The target is a RICIN domain-containing protein from Actinomadura.

Target sequence: MAAISNGIYAISRSIDSADQFLMLPTGDAAPGRGALLRPETGRPGESRWEVRAFSRRSVVICNVEHGIFLGFPPGDPEAGALVGGWPKPREWRLEPAGAPSEFLIVASGRRSGDLALGLDPGSADPLRTALTPMAPDEGAAPWRFTRAR

Starting minibinder sequence: MNKVETMVYYLARSLKRMYEIVKGMDIDELLDYMVKNFGLEEDDPAYKEIKKYKSADELLEAAEKLEN

This is the structural model for those sequences.
Amino acid sequence: MAAISNGIYAISRSIDSADQFLMLPTGDAAPGRGALLRPETGRPGESRWEVRAFSRRSVVICNVEHGIFLGFPPGDPEAGALVGGWPKPREWRLEPAGAPSEFLIVASGRRSGDLALGLDPGSADPLRTALTPMAPDEGAAPWRFTRAR
Amino acid sequence: MNKVETMVYYLARSLKRMYEIVKGMDIDELLDYMVKNFGLEEDDPAYKEIKKYKSADELLEAAEKLEN
């Protein structure tokens, strides 16, 4: 059973006491660029994600503005790979993280094991996302899913 | 739909957004495009399923029927 219902969500984190939203901005959404974290500005669809069950334990996550899927480069997932928009969907598992509506966003690799959506340590302005090890001190932290209307 | 059919459906949805690029391709041209640009791997079950079609247009037509 999927951890949340199918729908359109904002996906966010608190960073330095401010909500930062996962987004693919127009003009900076090419595969390989990594998604951004920013305050919610610009076109609403850039920070809105269609979450749909793909299997009993996984979802696909599609950016509303661009119609492309949250994903990572071809092949098995690897720590440090930037996570952004890709035309090929990837399966994500949403693992409850203690607080309501908060989940780890997890990719499972055949060789690498489980990796979580986290922050790319090589990106600081703007912040971008990458796959991180599951340990909290390596960037694994929950994401808040807020149903959008 | 099973997982392979569901993956093929979503890949077709992405291809539809770039139809002007893929229109008129036979299926081998389409698969080559997807390997290079979507990161579709030749050992992916979706690759084998897509190879059963004759062309990009045939795949996209079939995928619209799978929406139900």

All structures and changes in binding described here are computed predictions, not laboratory measurements.

## Candidate 1: positions 14, 17 and 30

The binder receives p.Ser14Asn and p.Arg17Lys in helix 1 and p.Leu30Ala in helix 2, and the modelled interface improves over the starting design. Asn14 keeps serine's packing and hydrogen bond at target Pro87 and adds a bond to the backbone of target Gly67. Lys17 bonds to the backbones of target His66 and Gly67, where arginine bonds only to the first and rests against the second. Position 30 has no lasting contact in either form.

Elsewhere, binder Phe38 and Asp44 gain a backbone hydrogen bond and a salt bridge, respectively, with target Lys88, and binder Glu41 meets target Pro74. Binder Tyr10 leaves target Phe54, and binder Arg13 loses its salt bridge to target Glu50. The added hydrogen bonds plausibly explain the gain, though no single mutation can take the credit. All three carry forward into the template, the best design so far.

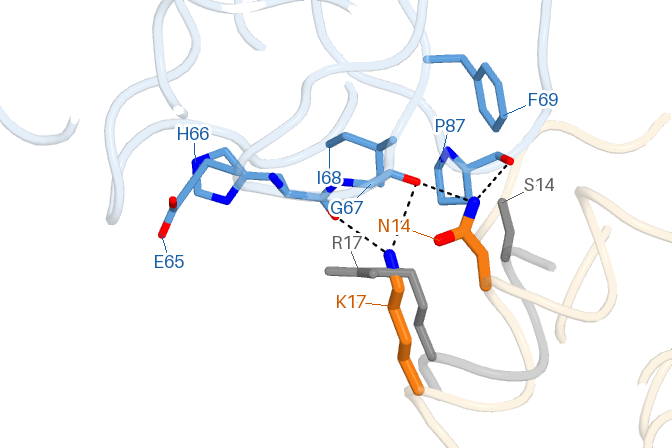
Binder mutations p.Ser14Asn and p.Arg17Lys, with old side chains in gray, new ones in orange, and target residues including His66, Gly67 and Pro87 in blue. Here and below, any dashes link polar atoms that lie close in one sampled model; the text goes by what most predictions agree on, which may be fewer bonds.

## Candidate 2: positions 10 and 40

With p.Tyr10His in helix 1 and p.Leu40Ala in the loop after helix 2, the modelled interface deteriorates sharply. In the template, binder Tyr10 lies against target Val60, Phe69 and Pro89, and binder Leu40 against target Lys88. The candidate cannot be placed reliably, so its contacts are unknown. Both mutations remove nonpolar surface, which may be the cause. Neither is kept.

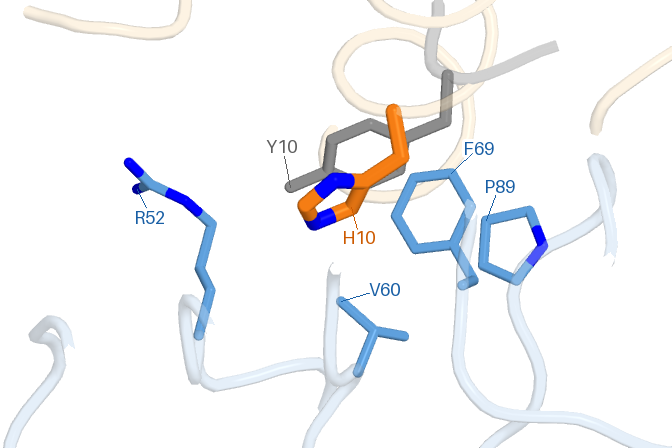
Binder mutation p.Tyr10His beside target Arg52, Val60, Phe69 and Pro89.

## Candidate 3: positions 17 and 38

Pairing p.Lys17Arg in helix 1 with p.Phe38Tyr in helix 2 makes the modelled interface deteriorate badly. The template's Lys17 bonds to the backbones of target His66 and Gly67, while its Phe38 rests on target Pro87 and bonds backbone to backbone with target Lys88. No trustworthy pose emerges to show what replaces these contacts. Because the starting binder accommodates Arg17, the new hydroxyl is a suspect, but the effects are not separated. The template stands.

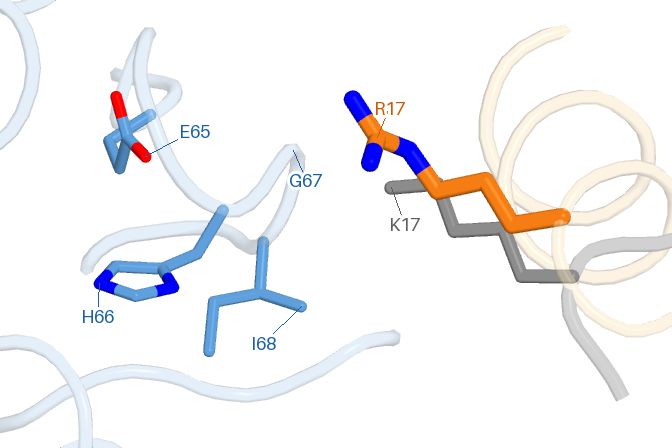
Binder mutation p.Lys17Arg near target Glu65, His66, Gly67 and Ile68.

## Candidate 4: position 14

The lone mutation is p.Asn14Trp in helix 1, and the modelled interface deteriorates severely. Binder Asn14 links the backbones of target Gly67 and Pro87 through a compact amide. Tryptophan probably neither fits that space nor supplies both hydrogen bonds, and the binder is left without a dependable placement. Asparagine stays.

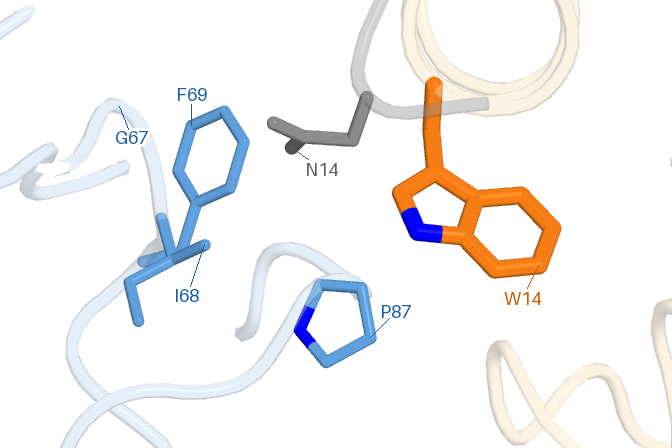
Binder mutation p.Asn14Trp with target Gly67, Ile68, Phe69 and Pro87.

## Candidate 5: positions 7 and 39

This candidate combines p.Met7Tyr in helix 1 with p.Gly39Ala in the loop, and its modelled interface deteriorates greatly. Binder Met7 touches target Phe54 and Pro89, whereas tyrosine touches target Lys88 and Pro89. Binder Gly39 only grazes target Pro74, Trp86 and Lys88, whereas alanine sits against target Pro87.

The whole binder shifts. Its Tyr9 reaches target Arg52, and its Tyr10 trades target Pro89 for Glu50 and Cys62. Binder Leu11 leaves target Lys88, and binder Asn14 loses its bond to target Pro87. Extra bulk at either mutated site could drive this displacement, and both mutations are dropped.

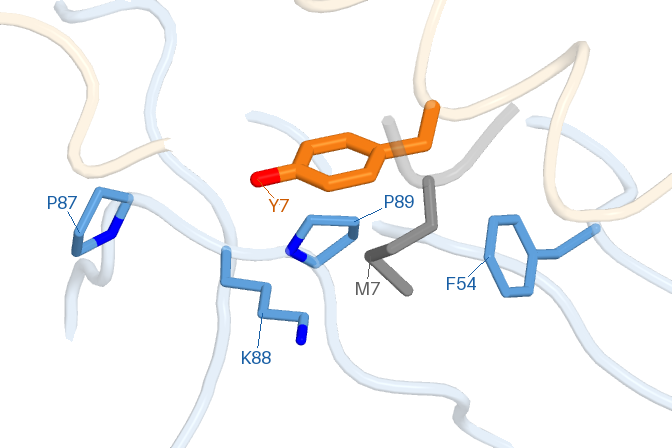
Binder mutation p.Met7Tyr alongside target Phe54, Pro87, Lys88 and Pro89.

## Candidate 6: positions 17 and 39

When p.Lys17Arg in helix 1 accompanies p.Gly39Met in the loop, the modelled interface deteriorates steeply. With no credible pose, the fate of the bonds from binder position 17 to target His66 and Gly67 is unknown. Binder Gly39 lies just at the target's surface, so a side chain there may crowd it or restrict the loop, although arginine could also contribute. The template is retained.

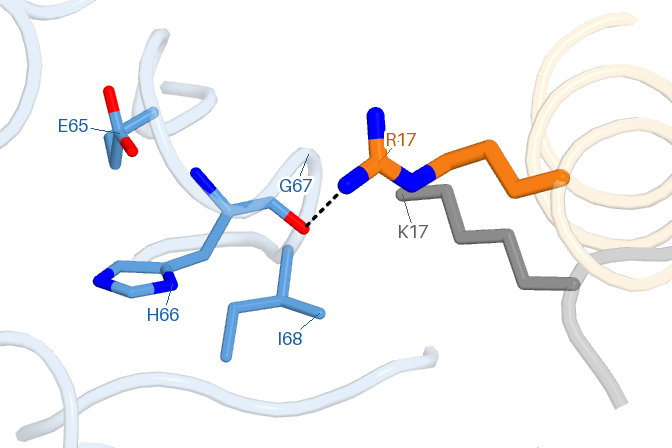
Binder mutation p.Lys17Arg and the target stretch from Glu65 to Ile68.

## Candidate 7: positions 17 and 41

The mutations are p.Lys17Ser in helix 1 and p.Glu41Ala in the loop, and the modelled interface deteriorates. Binder Ser17 loses lysine's bonds to target His66 and Gly67. Binder Ala41 gives up glutamate's packing against target Pro74 and its bond to the backbone of target Gly75. Both replacements appear too short to reach, and a new contact between binder Met7 and target Lys88 does not compensate. Neither carries forward.

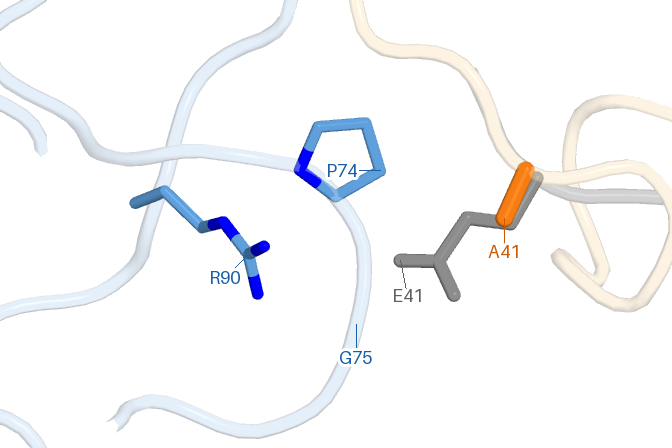
Binder mutation p.Glu41Ala near target Pro74, Gly75 and Arg90.

## Candidate 8: position 18

Introducing p.Met18Asn in helix 1 leaves the modelled interface essentially unchanged. Neither methionine nor asparagine makes a persistent contact with the target, which likely explains why a switch from nonpolar to polar matters so little here. The template keeps Met18.

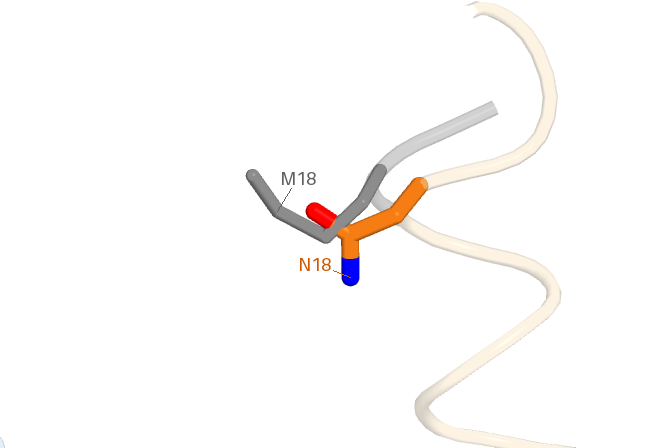
Binder mutation p.Met18Asn, with no target residue near enough to be drawn.

## Candidate 9: position 10

Under p.Tyr10Trp in helix 1, the modelled interface deteriorates. Tryptophan retains tyrosine's contacts with target Val60, Phe69 and Pro89 and adds target Phe54, so the contacts alone do not explain the result. Touching more of this nonpolar patch does not guarantee a better predicted fit, and the binder keeps Tyr10.

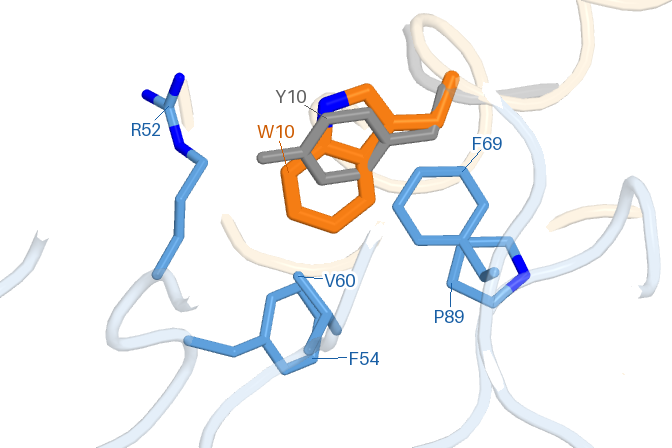
Binder mutation p.Tyr10Trp among target Arg52, Phe54, Val60, Phe69 and Pro89.

## Candidate 10: position 38

Helix 2 takes p.Phe38Trp, and the modelled interface deteriorates. Tryptophan still rests on target Pro87, but phenylalanine's main-chain hydrogen bond with target Lys88 disappears. Aromatic rings generally pair well with proline, yet the larger ring may nudge the binder's backbone out of position. The template retains Phe38.

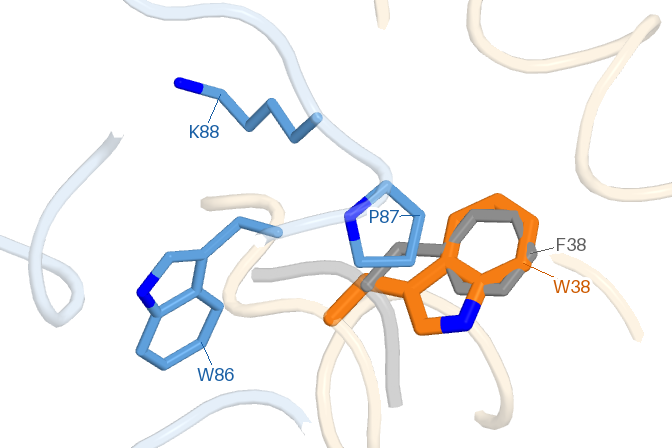
Binder mutation p.Phe38Trp next to target Trp86, Pro87 and Lys88.

## Candidate 11: positions 42 and 44

With p.Glu42Lys and p.Asp44Glu in the binder's loop, the modelled interface improves. Position 42 has no stable target contact before or after, and Glu44 preserves aspartate's salt bridge to target Lys88. The differences appear nearby: binder Glu41 gains salt bridges to target Lys88 and Arg90, and the backbone of binder Gly39 now bonds to target Lys88. That lysine in turn loses its backbone bond with binder Phe38 and its packing with binder Leu40.

The loop seems to settle into a better match for the target's positive charges, though either mutation could be responsible. Both enter the template.

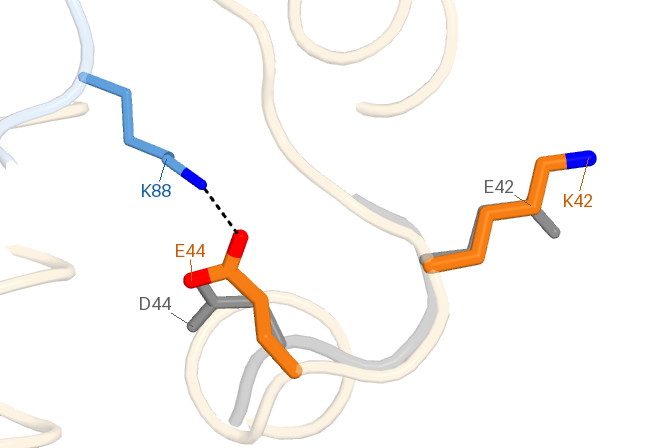
Binder mutations p.Asp44Glu and p.Glu42Lys, shown with target Lys88.

## Candidate 12: position 3

The mutation is p.Lys3Thr, near the start of helix 1, and the modelled interface improves. Threonine keeps lysine's contact with target Phe54, adds target Ser55 and forfeits a salt bridge to target Glu91. A short, branched side chain may sit more snugly against this strand, while a salt bridge made by a flexible lysine often contributes little. Thr3 joins the template.

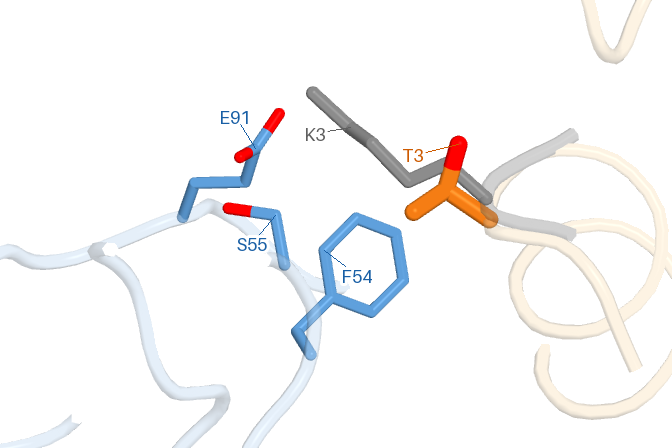
Binder mutation p.Lys3Thr beside target Phe54, Ser55 and Glu91.

## Candidate 13: position 7

Placing p.Met7Phe in helix 1 causes the modelled interface to deteriorate drastically. Binder Met7 contacts both Phe54 and Pro89 of the target, but the phenylalanine version finds no reliable position. Together with the earlier tyrosine candidate, this suggests that the site suits a flexible, unbranched chain better than a rigid ring. Methionine remains.

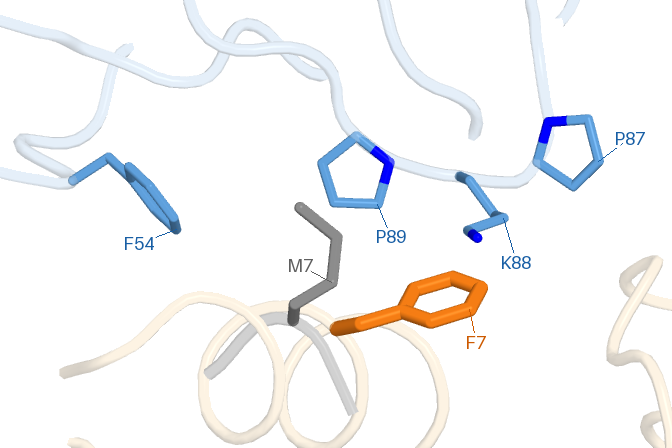
Binder mutation p.Met7Phe with target Phe54, Pro87, Lys88 and Pro89.

## Candidate 14: positions 7, 10 and 44

Here p.Met7Tyr and p.Tyr10Asp in helix 1 come with p.Glu44Ser in the loop, and the modelled interface deteriorates heavily. The pose is too uncertain to read, but each mutation has a plausible cost. A ring replaces the methionine lying against target Phe54 and Pro89, a charge replaces the tyrosine covering target Val60, Phe69 and Pro89, and serine cannot form glutamate's salt bridge to target Lys88. None is adopted.

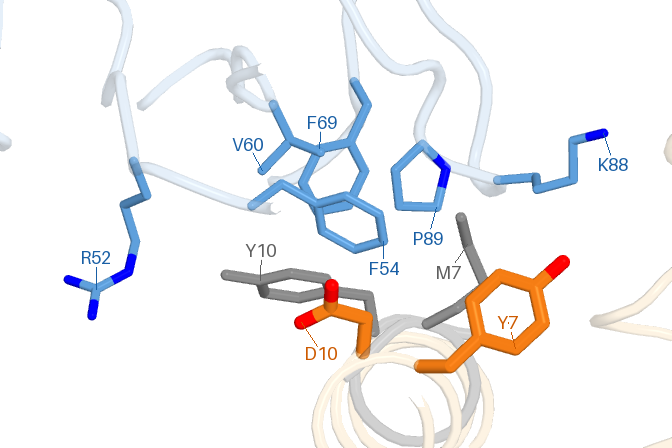
Binder mutations p.Tyr10Asp and p.Met7Tyr, laid onto the template's pose, with target residues including Phe54, Val60, Phe69 and Pro89.

## Candidate 15: positions 14, 38 and 44

Combining p.Asn14Ser in helix 1, p.Phe38Tyr in helix 2 and p.Glu44Asp in the loop makes the modelled interface deteriorate sharply. Binder Ser14 keeps its contacts with target Pro87 but lacks the bond to target Gly67. Binder Tyr38 still lies on that proline, while binder Asp44 merely brushes target Lys88 and forms no salt bridge.

Binder Lys17, Gly39 and Glu41 also lose contacts with target His66, Lys88 and Pro74, respectively, although binder Tyr10 regains target Phe54. These conservative changes appear to loosen several connected interactions together. The template is left as it is.

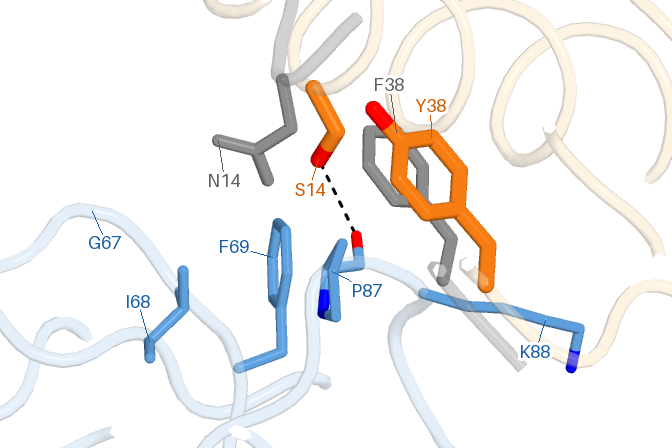
Binder mutations p.Asn14Ser and p.Phe38Tyr near target Gly67, Phe69, Pro87 and Lys88.

## Candidate 16: positions 14, 39 and 41

The binder takes p.Asn14Glu in helix 1 with p.Gly39Thr and p.Glu41Asp in the loop; the modelled interface deteriorates severely. No convincing pose results, so any explanation is tentative. Charged glutamate cannot donate hydrogen bonds to the backbones of target Gly67 and Pro87 as asparagine can. Threonine may distort the backbone that bonds to target Lys88, and aspartate may be too short to span target Gly75, Lys88 and Arg90. All three are discarded.

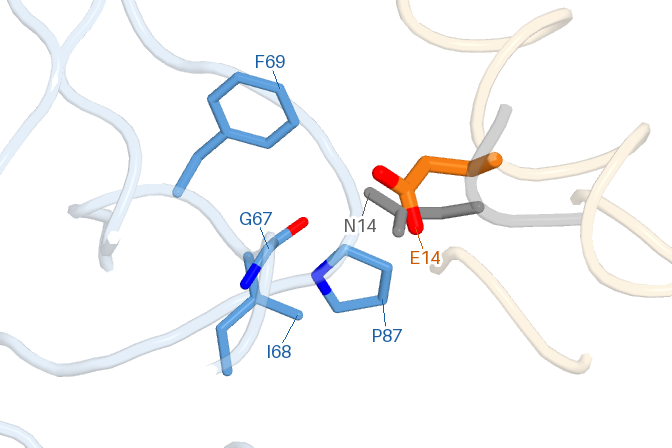
Binder mutation p.Asn14Glu beside target Gly67, Ile68, Phe69 and Pro87.

## Candidate 17: positions 11, 37 and 44

With p.Leu11Tyr in helix 1, p.Asn37His in helix 2 and p.Glu44Leu in the loop, the modelled interface deteriorates greatly. The template's Leu11 leans on target Lys88, its Glu44 pairs with that lysine's charge, and its Asn37 only skims target Pro31 and Pro87. The candidate's placement is unresolved. Crowding the lysine while removing an acidic partner is a plausible cause, though histidine may play a part. The template is unchanged.

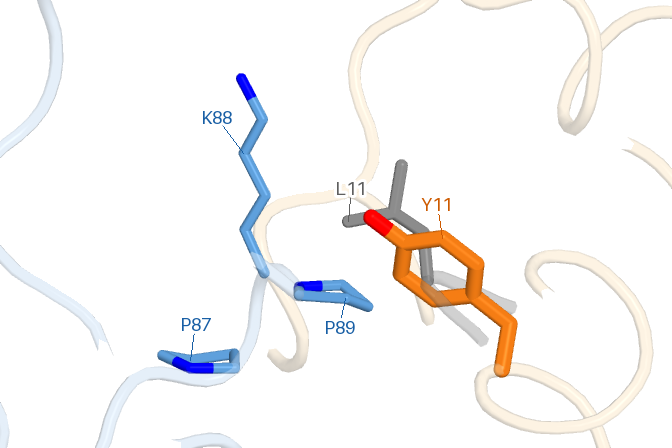
Binder mutation p.Leu11Tyr alongside target Pro87, Lys88 and Pro89.

## What the predictions favor

The best design overall is candidate 12, whose modelled interface improves greatly over the start and is predicted with confidence. It carries p.Lys3Thr, p.Ser14Asn, p.Arg17Lys, p.Leu30Ala, p.Glu42Lys and p.Asp44Glu.

Final sequence: MNTVETMVYYLARNLKKMYEIVKGMDIDEALDYMVKNFGLEKDEPAYKEIKKYKSADELLEAAEKLEN

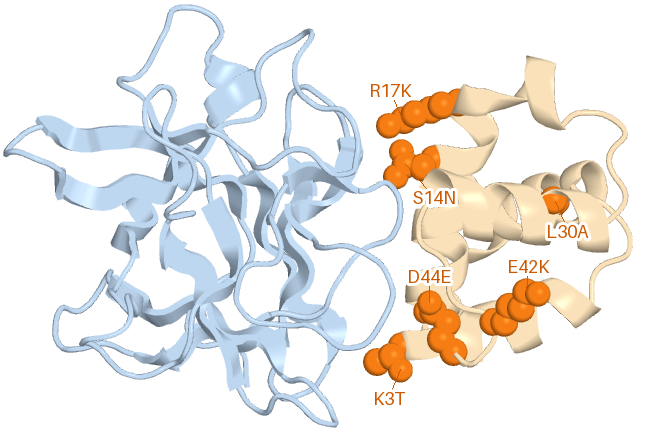
The final complex, with the target in pale blue, the binder in pale orange and side chains that differ from the start as orange spheres.

On the target's nonpolar patch of Phe54, Val60, Phe69 and Pro89, the predictions favor closely fitted side chains from binder helix 1: compact threonines at 3 and 6, flexible methionine at 7 and tyrosine at 10. Further along, they favor hydrogen bond donors that reach the target backbone at His66, Gly67 and Pro87, supplied by binder Asn14 and Lys17. Binder Phe38 provides a ring against target Pro87.

Around target Lys88, the favored arrangement combines packing from binder Leu11, a backbone bond from binder Gly39 and negative charge from binder Glu41 and Glu44. The glutamate at 41 also reaches target Pro74, Gly75 and Arg90.

The clearest things to avoid, each tested alone, are phenylalanine at binder position 7 and tryptophan at 10, 14 or 38. The predictions also disfavor candidates that add a side chain at 39, shorten 10, 17 or 41, put tyrosine at 38 or remove the acid at 44, although that evidence comes only from combined mutations.